A tryptophan sits in a surface loop of the target, an MPN domain-containing protein from Cyanophyceae, and four side chains from one helix of a 76-residue minibinder gather around it. The structures and binding effects described here are all computed, and none has been measured.

Target sequence: MVLVLSNQQLLAMYSHAERVYPEECCGLMVGTLDASQAQPFKRVAELVALDNRWTPDVIESNAVEPGSDPGRSRHLSKQRRYWIDPADMLRVQKQARNKGLNIIGVYHSHPDHRAVPSECDRALAWPDYAYTIVSVQRGKAVDVQNWALDIAHQFQPEAMQIAPSSATDRMPLSA

Starting binder: LLILILLDGREVRPADASGADKIEVARRLGRVILDKAGGKPPDPDPSQNRPVVYGGKSTESLSIDELNAVTKEILQ

Here is the predicted structure of the unmutated complex.
Amino acid sequence: MVLVLSNQQLLAMYSHAERVYPEECCGLMVGTLDASQAQPFKRVAELVALDNRWTPDVIESNAVEPGSDPGRSRHLSKQRRYWIDPADMLRVQKQARNKGLNIIGVYHSHPDHRAVPSECDRALAWPDYAYTIVSVQRGKAVDVQNWALDIAHQFQPEAMQIAPSSATDRMPLSA
Amino acid sequence: LLILILLDGREVRPADASGADKIEVARRLGRVILDKAGGKPPDPDPSQNRPVVYGGKSTESLSIDELNAVTKEILQ
């Protein structure tokens, strides 16, 4: 299985991840799955940027204790967590279906961490979805990795391929 | 056979559930999944911790894989 997207889509993903740094960004990949070829692929037709709906945790109520580890507390909010609201999932899936498309994956960012899935990422992950992770180091996108679950519900690398934007190919040459 | 138990106690099949009902159930399932994975739920609202029945089983007895499968069915 290969995830196929344009350079413009990849740059949009980076821009979103950098813009919300130091928080995790998230969004949906909408497109098609072609399983009819020797090498099946997921083609990204559009990205849907979403708000990270992770609620603040209660660490700030504990932050008044002297001697707390201040280095740990900065990693326990949206900087290390993302949440896609099921309302956004259902809305985007319905809109995609109206265009003959489907949700085919999720993208999110890891501020100041590697583009490697966490246990929470694995627990919420769906079979057949691509999970693209952008590593943002000090506010700059520095790496991108794509992942998919195997039959044992464990993430494995899934190849990415950059292809020409289909939107530029739709423009009529003449009237 | 999938049967959803709503917060008001109604029992519905996914085909009969409104979009709002599906969203509410999917939020509860996501919180259960995160709790089982050792994570902290996004919003610890006690009214949203009520079990969802699937094939006569409560969400407390379902695996993470089973919970994800139910969530995917609801949101498709």

That tryptophan is the target's W126, and its partners are N68, T71, K72 and L75 in binder helix 2. Binder helix 1 lies across the target's W83, D85, P86, L90 and L124. Each variant is made from the reference, the best design so far, and ranked against it, beginning with the starting binder. Mutations always refer to the binder.

The first variant, P42D/Y54F, changes a loop proline and a tyrosine in strand 3, neither in regular contact with the target. The pair is annotated as affinity-reducing in the prediction and is set aside. The variant cannot be placed reliably on the target, and the original contacts do not explain the loss.

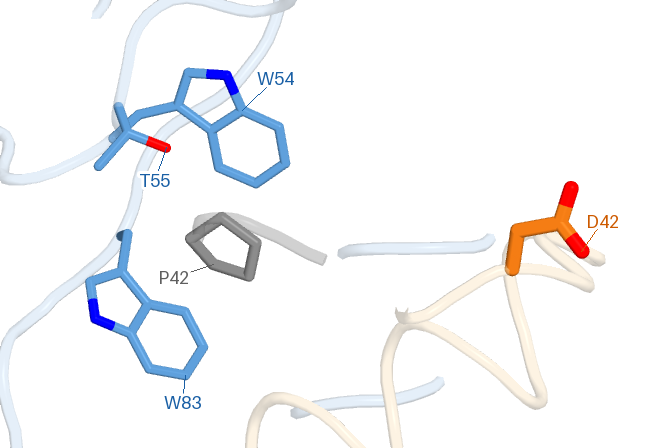
P42D overlaid on the reference pose near target W54, T55 and W83, with the old side chain gray, the new one orange and target residues blue. Dashes in these pictures mark polar contacts in a single prediction; the description keeps to bonds found in a majority of the models.

I33F puts an aromatic ring in helix 1, where the isoleucine rests against the target's A123 and L124. After this mutation, the binder is predicted to show a large loss in affinity relative to the reference. No dependable bound structure emerges. Phenylalanine may be too bulky for a place so close to the target's helix.

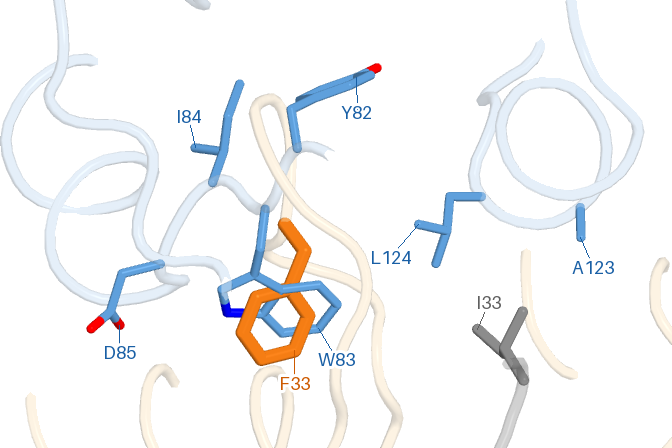
I33F overlaid on the reference pose, with target W83, A123 and L124.

A26L/R27S alters two helix 1 neighbors that both lie against target P86, with the arginine also forming a salt bridge to target D85. Looking at this pair, the predicted binding verdict is strongly unfavorable. The new contacts are uncertain. Leucine could crowd the proline, and serine cannot replace the charge pairing, but the two effects cannot be separated here.

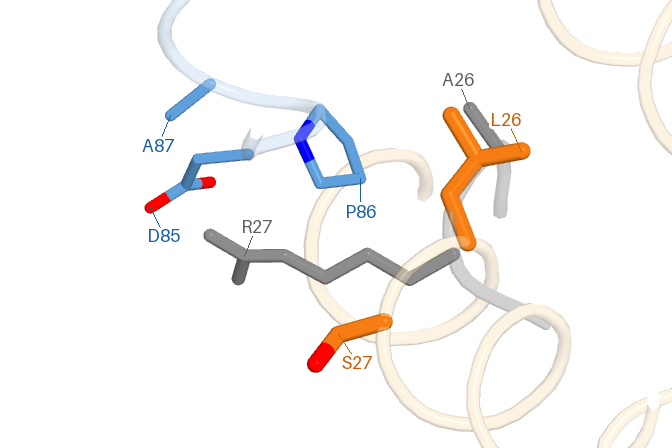
A26L/R27S beside target D85, P86 and A87.

R31Y/I33V replaces a helix 1 arginine that only grazes target W83 and shortens the isoleucine next to target A123 and L124. The computed annotation is strongly affinity-reducing. With no trustworthy pose, the cause stays open: valine may fill its space less well, or trading a flexible, positive side chain for a ring may be costly.

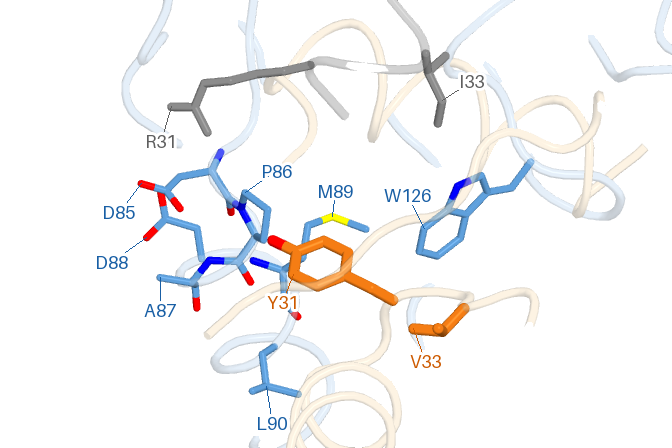
R31Y/I33V overlaid on the reference pose, with target D85, P86, L90 and W126.

N68F/T71V changes two helix 2 residues that touch target W126. The asparagine also meets target L124 and hydrogen-bonds to the backbone of A123. After these mutations, the binder is expected to lose much affinity relative to the reference. Its position on the target is unresolved. Both new side chains are more hydrophobic, but phenylalanine cannot make the backbone hydrogen bond and needs more room, which may be part of the cost.

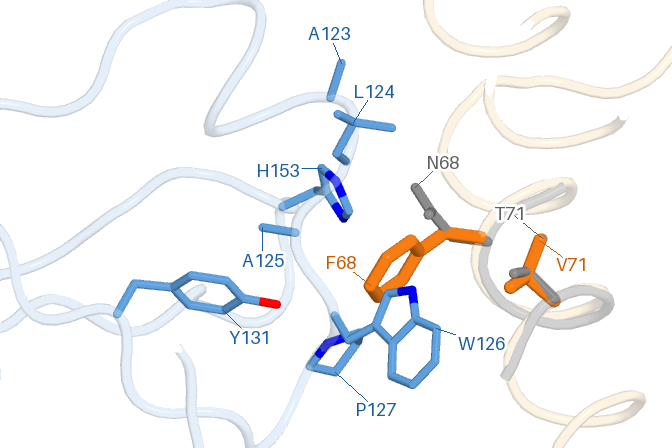
N68F/T71V overlaid on the reference pose, with target A123, L124 and W126.

R27W/G39S exchanges the arginine that contacts target D85 and P86 for tryptophan, and adds a side chain to a loop glycine with no lasting target contact. The modelled verdict on binding is strongly unfavorable. No convincing complex is obtained. Loss of the salt bridge is a plausible cause, although serine might also restrict the loop's backbone.

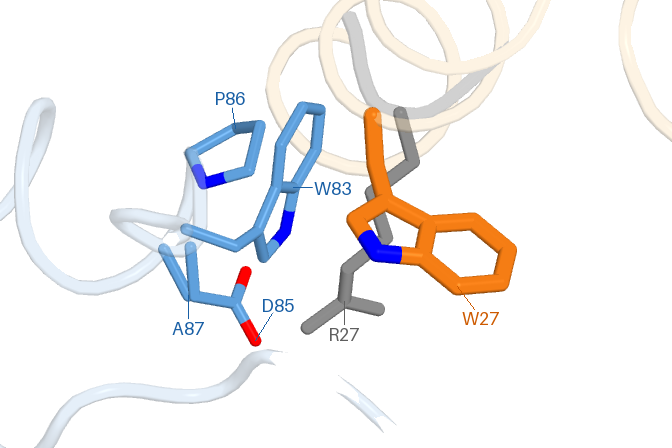
R27W overlaid on the reference pose, with target W83, D85 and P86.

R27E reverses the charge of that same arginine opposite target D85, with no accompanying mutation. The prediction marks it as strongly affinity-reducing. The bound arrangement is again uncertain, but this time position 27 alone is responsible. Glutamate would face another carboxylate, and together with the serine and tryptophan variants, this suggests that the site favors a long, positive side chain.

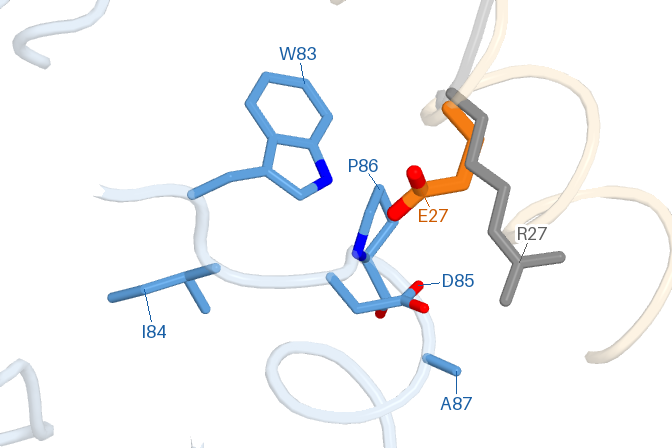
R27E overlaid on the reference pose, with target W83, D85 and P86.

D65H/K72E changes two charged residues in helix 2. The aspartate touches and hydrogen-bonds to target H153, while the lysine lies along target W126, bonds to the backbone of P127 and pairs with D128. After both mutations, the binder shows a large computed drop in affinity from the reference. There is no reliable pose to inspect. Repulsion between the new glutamate and target D128 is a reasonable suspect, though the histidine may contribute.

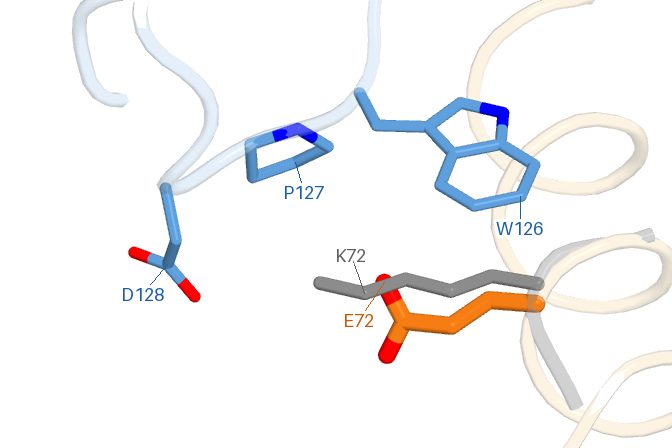
K72E overlaid on the reference pose, with target W126, P127 and D128.

I64W/T71W places two tryptophans on helix 2, where the isoleucine meets target A123 and the threonine meets target W126. For this pair, the predicted verdict is unfavorable. Where the rings settle is unclear, and one or both may be too large for positions already touching the target.

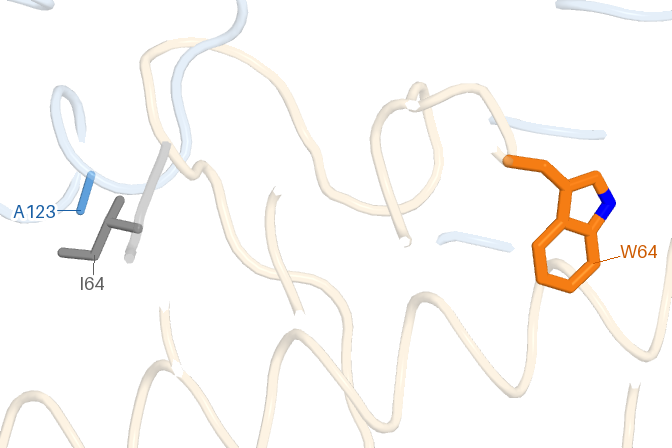
I64W overlaid on the reference pose beside target A123.

D65S puts a small, neutral side chain in place of the aspartate bonded to target H153. Its computed annotation is about affinity-neutral, so the starting binder remains the reference. The pose shifts, and the serine keeps no consistent contact with the target. The aspartate's hydrogen bond thus seems to add little, perhaps because water serves both partners about as well.

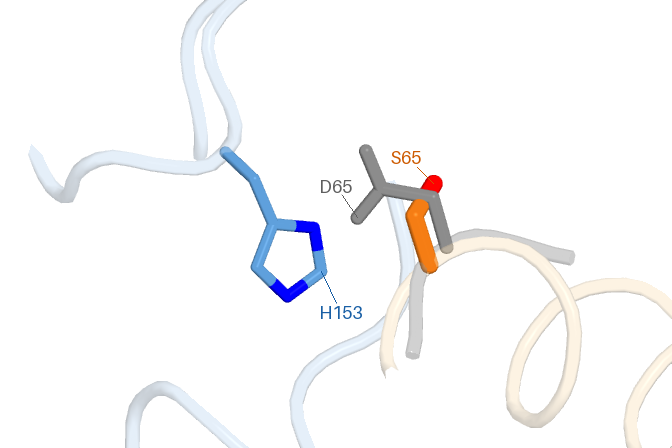
D65S beside target H153.

G19D/G30Q gives side chains to two helix 1 glycines. G19 just brushes target L90, and G30 makes only faint contact with target W83 and L124. After these mutations, the binder is predicted to show a large gain in affinity, and this variant becomes the reference. Binder D19 rests on L90 and forms a salt bridge with target K94, while binder Q30 hydrogen-bonds to W83 and fits against L124. Binder R27 also gains contact with W83. Both new side chains appear to fill gaps with suitable chemistry, and replacing glycine often steadies a helix. Neither mutation can be credited alone.

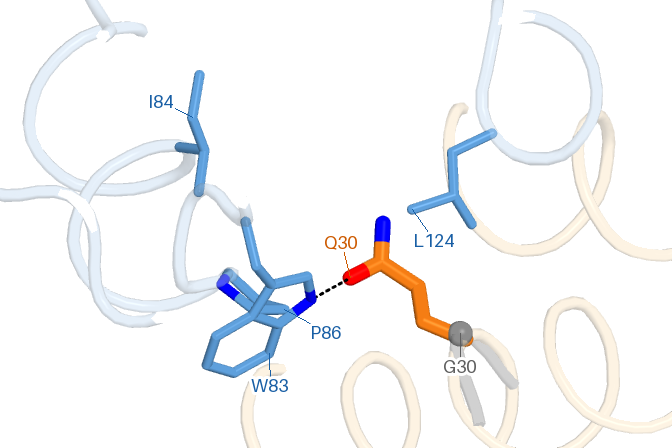
G30Q among target W83, I84, P86 and L124.

D35R reverses the charge of a helix 1 aspartate that has no stable partner on the target. Looking at this mutation, the predicted binding verdict is favorable, and it is carried into the reference. The arginine forms a salt bridge with target E60, while binder I33 loses touch with target A123. Because this stretch of the target is acidic, the benefit may come from removing a negative charge as much as from making a new contact.

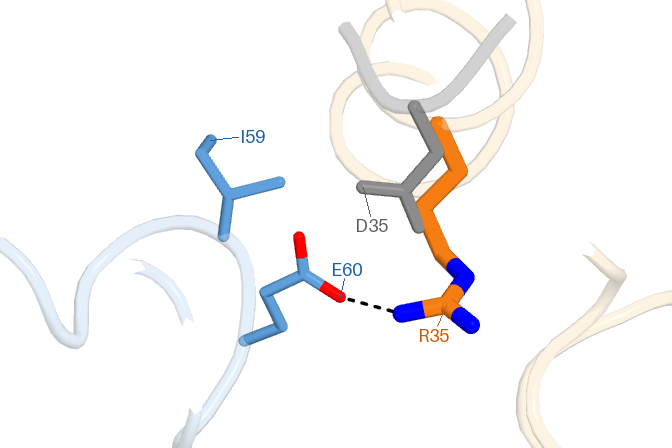
D35R beside target I59 and E60.

Q30M/I33A replaces the glutamine that bonds to target W83 and trims the nearby isoleucine, both of which lean on target L124. The modelled annotation is affinity-reducing, and the reference stands. Methionine lies against target W83 and P86 without the hydrogen bond, and alanine has no persistent contact. Binder R27 leaves W83 and binder N68 loses a hydrogen bond to target W126, although binder I64 gains contact with target A123. The missing polar bonds, thinner coverage of L124, or both could explain the loss.

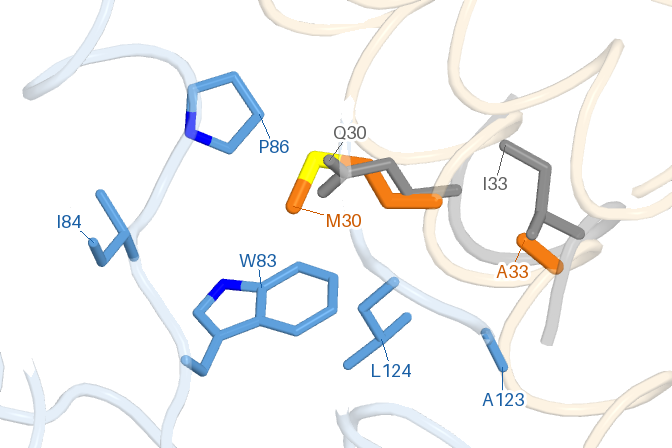
Q30M/I33A with target W83, P86, A123 and L124.

G38A/D65A introduces alanine at a helix 1 glycine with no regular target contact and at the helix 2 aspartate bonded to target H153. After this pair, the binder is expected to gain affinity over the reference, and both mutations are kept. Binder A65 still rests against H153, and A38 only skims target I59. More happens elsewhere: binder R31 and R35 hydrogen-bond to the backbones of target D57 and I59, respectively, and binder K40 settles against I59. Alanine favors helices, so it may help position these residues, but the share due to each mutation is unknown.

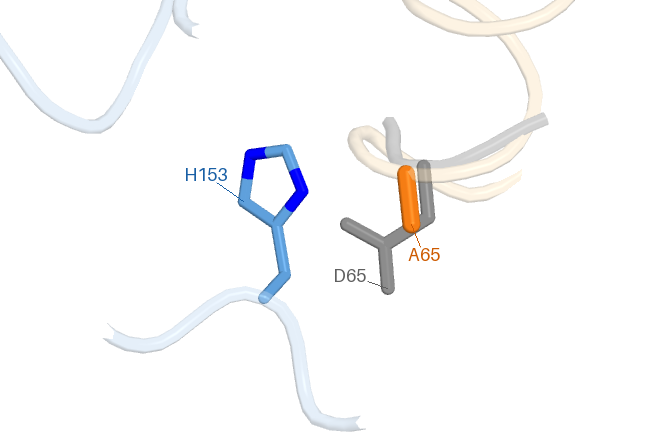
D65A beside target H153.

R35L substitutes leucine for the arginine that pairs with target E60 and bonds to the backbone of I59. Here the computed binding verdict is roughly neutral, and the reference keeps its arginine. Leucine nestles against target I59, while binder K40 loses its contacts with I59 and E60, and binder D43 loses a hydrogen bond to the backbone of target S61. Hydrophobic contact may offset these losses. Both leucine and arginine also avoid the original negative charge, which may be what matters most.

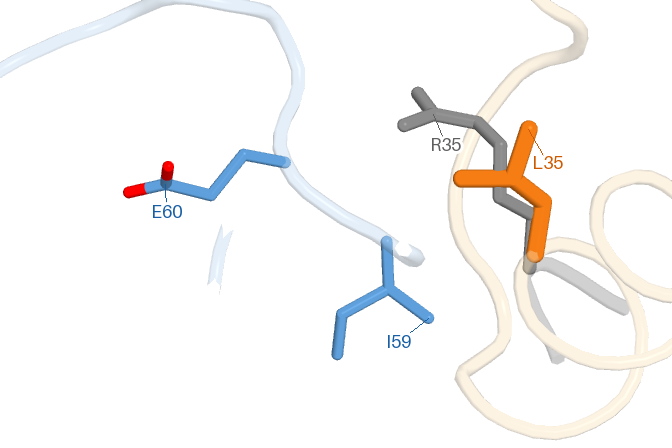
R35L beside target I59 and E60.

P42D now appears alone, at the loop proline that has no sustained contact with the target. The prediction annotates it as about affinity-neutral, and it is not kept. The aspartate finds no partner either, and binder R35 loses its salt bridge to target E60, another sign that this bridge is dispensable. The earlier loss with P42D/Y54F might therefore reflect Y54F, but the reference has changed in between.

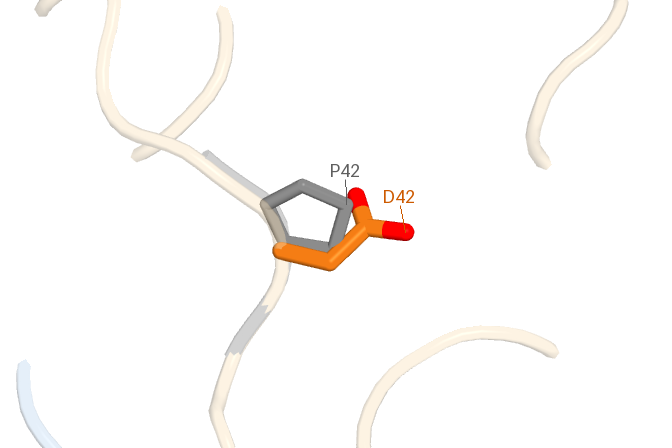
P42D in its binder loop.

The best design overall is G19D/G30Q/D35R/G38A/D65A. It is predicted to bind far better than the starting binder, and its interface is modelled with confidence.

Final binder: LLILILLDGREVRPADASDADKIEVARRLQRVILRKAAGKPPDPDPSQNRPVVYGGKSTESLSIAELNAVTKEILQ

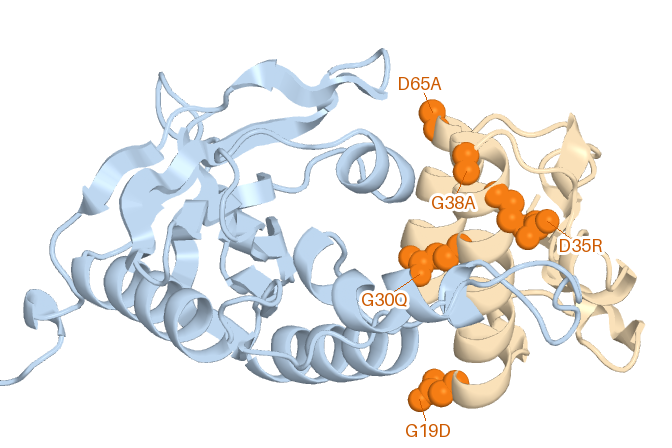
The whole final complex, with the target pale blue, the binder pale orange and side chains that differ from the start shown as orange spheres.

The predictions favor a binder that covers this target's hydrophobic residues and matches the charges around them. On helix 1, binder I23 and A26 cover target P86, while I33 and L34 cover target L124. On helix 2, binder N68, T71, K72 and L75 surround target W126, with the asparagine also bonding to the target's backbone. Long, positive side chains are favored at binder positions 27 and 72, opposite target D85 and D128, with the cleaner evidence at 27. The roles of binder I23, L34 and L75 rest on modelled contacts alone.

The predictions also favor aspartate at binder position 19 together with glutamine at 30, reaching target K94 and W83, and alanines at 38 and 65 as a pair. At binder position 35, near target I59 and E60, arginine is preferred to aspartate, and leucine does about as well as arginine.

They disfavor acidic residues facing the target's carboxylates and phenylalanine at binder position 33. Paired mutations give less direct warnings against shrinking that isoleucine, giving up the hydrogen bonds at 30 and 68, and adding bulk at 26, 64, 68 or 71, where the binder already meets the target.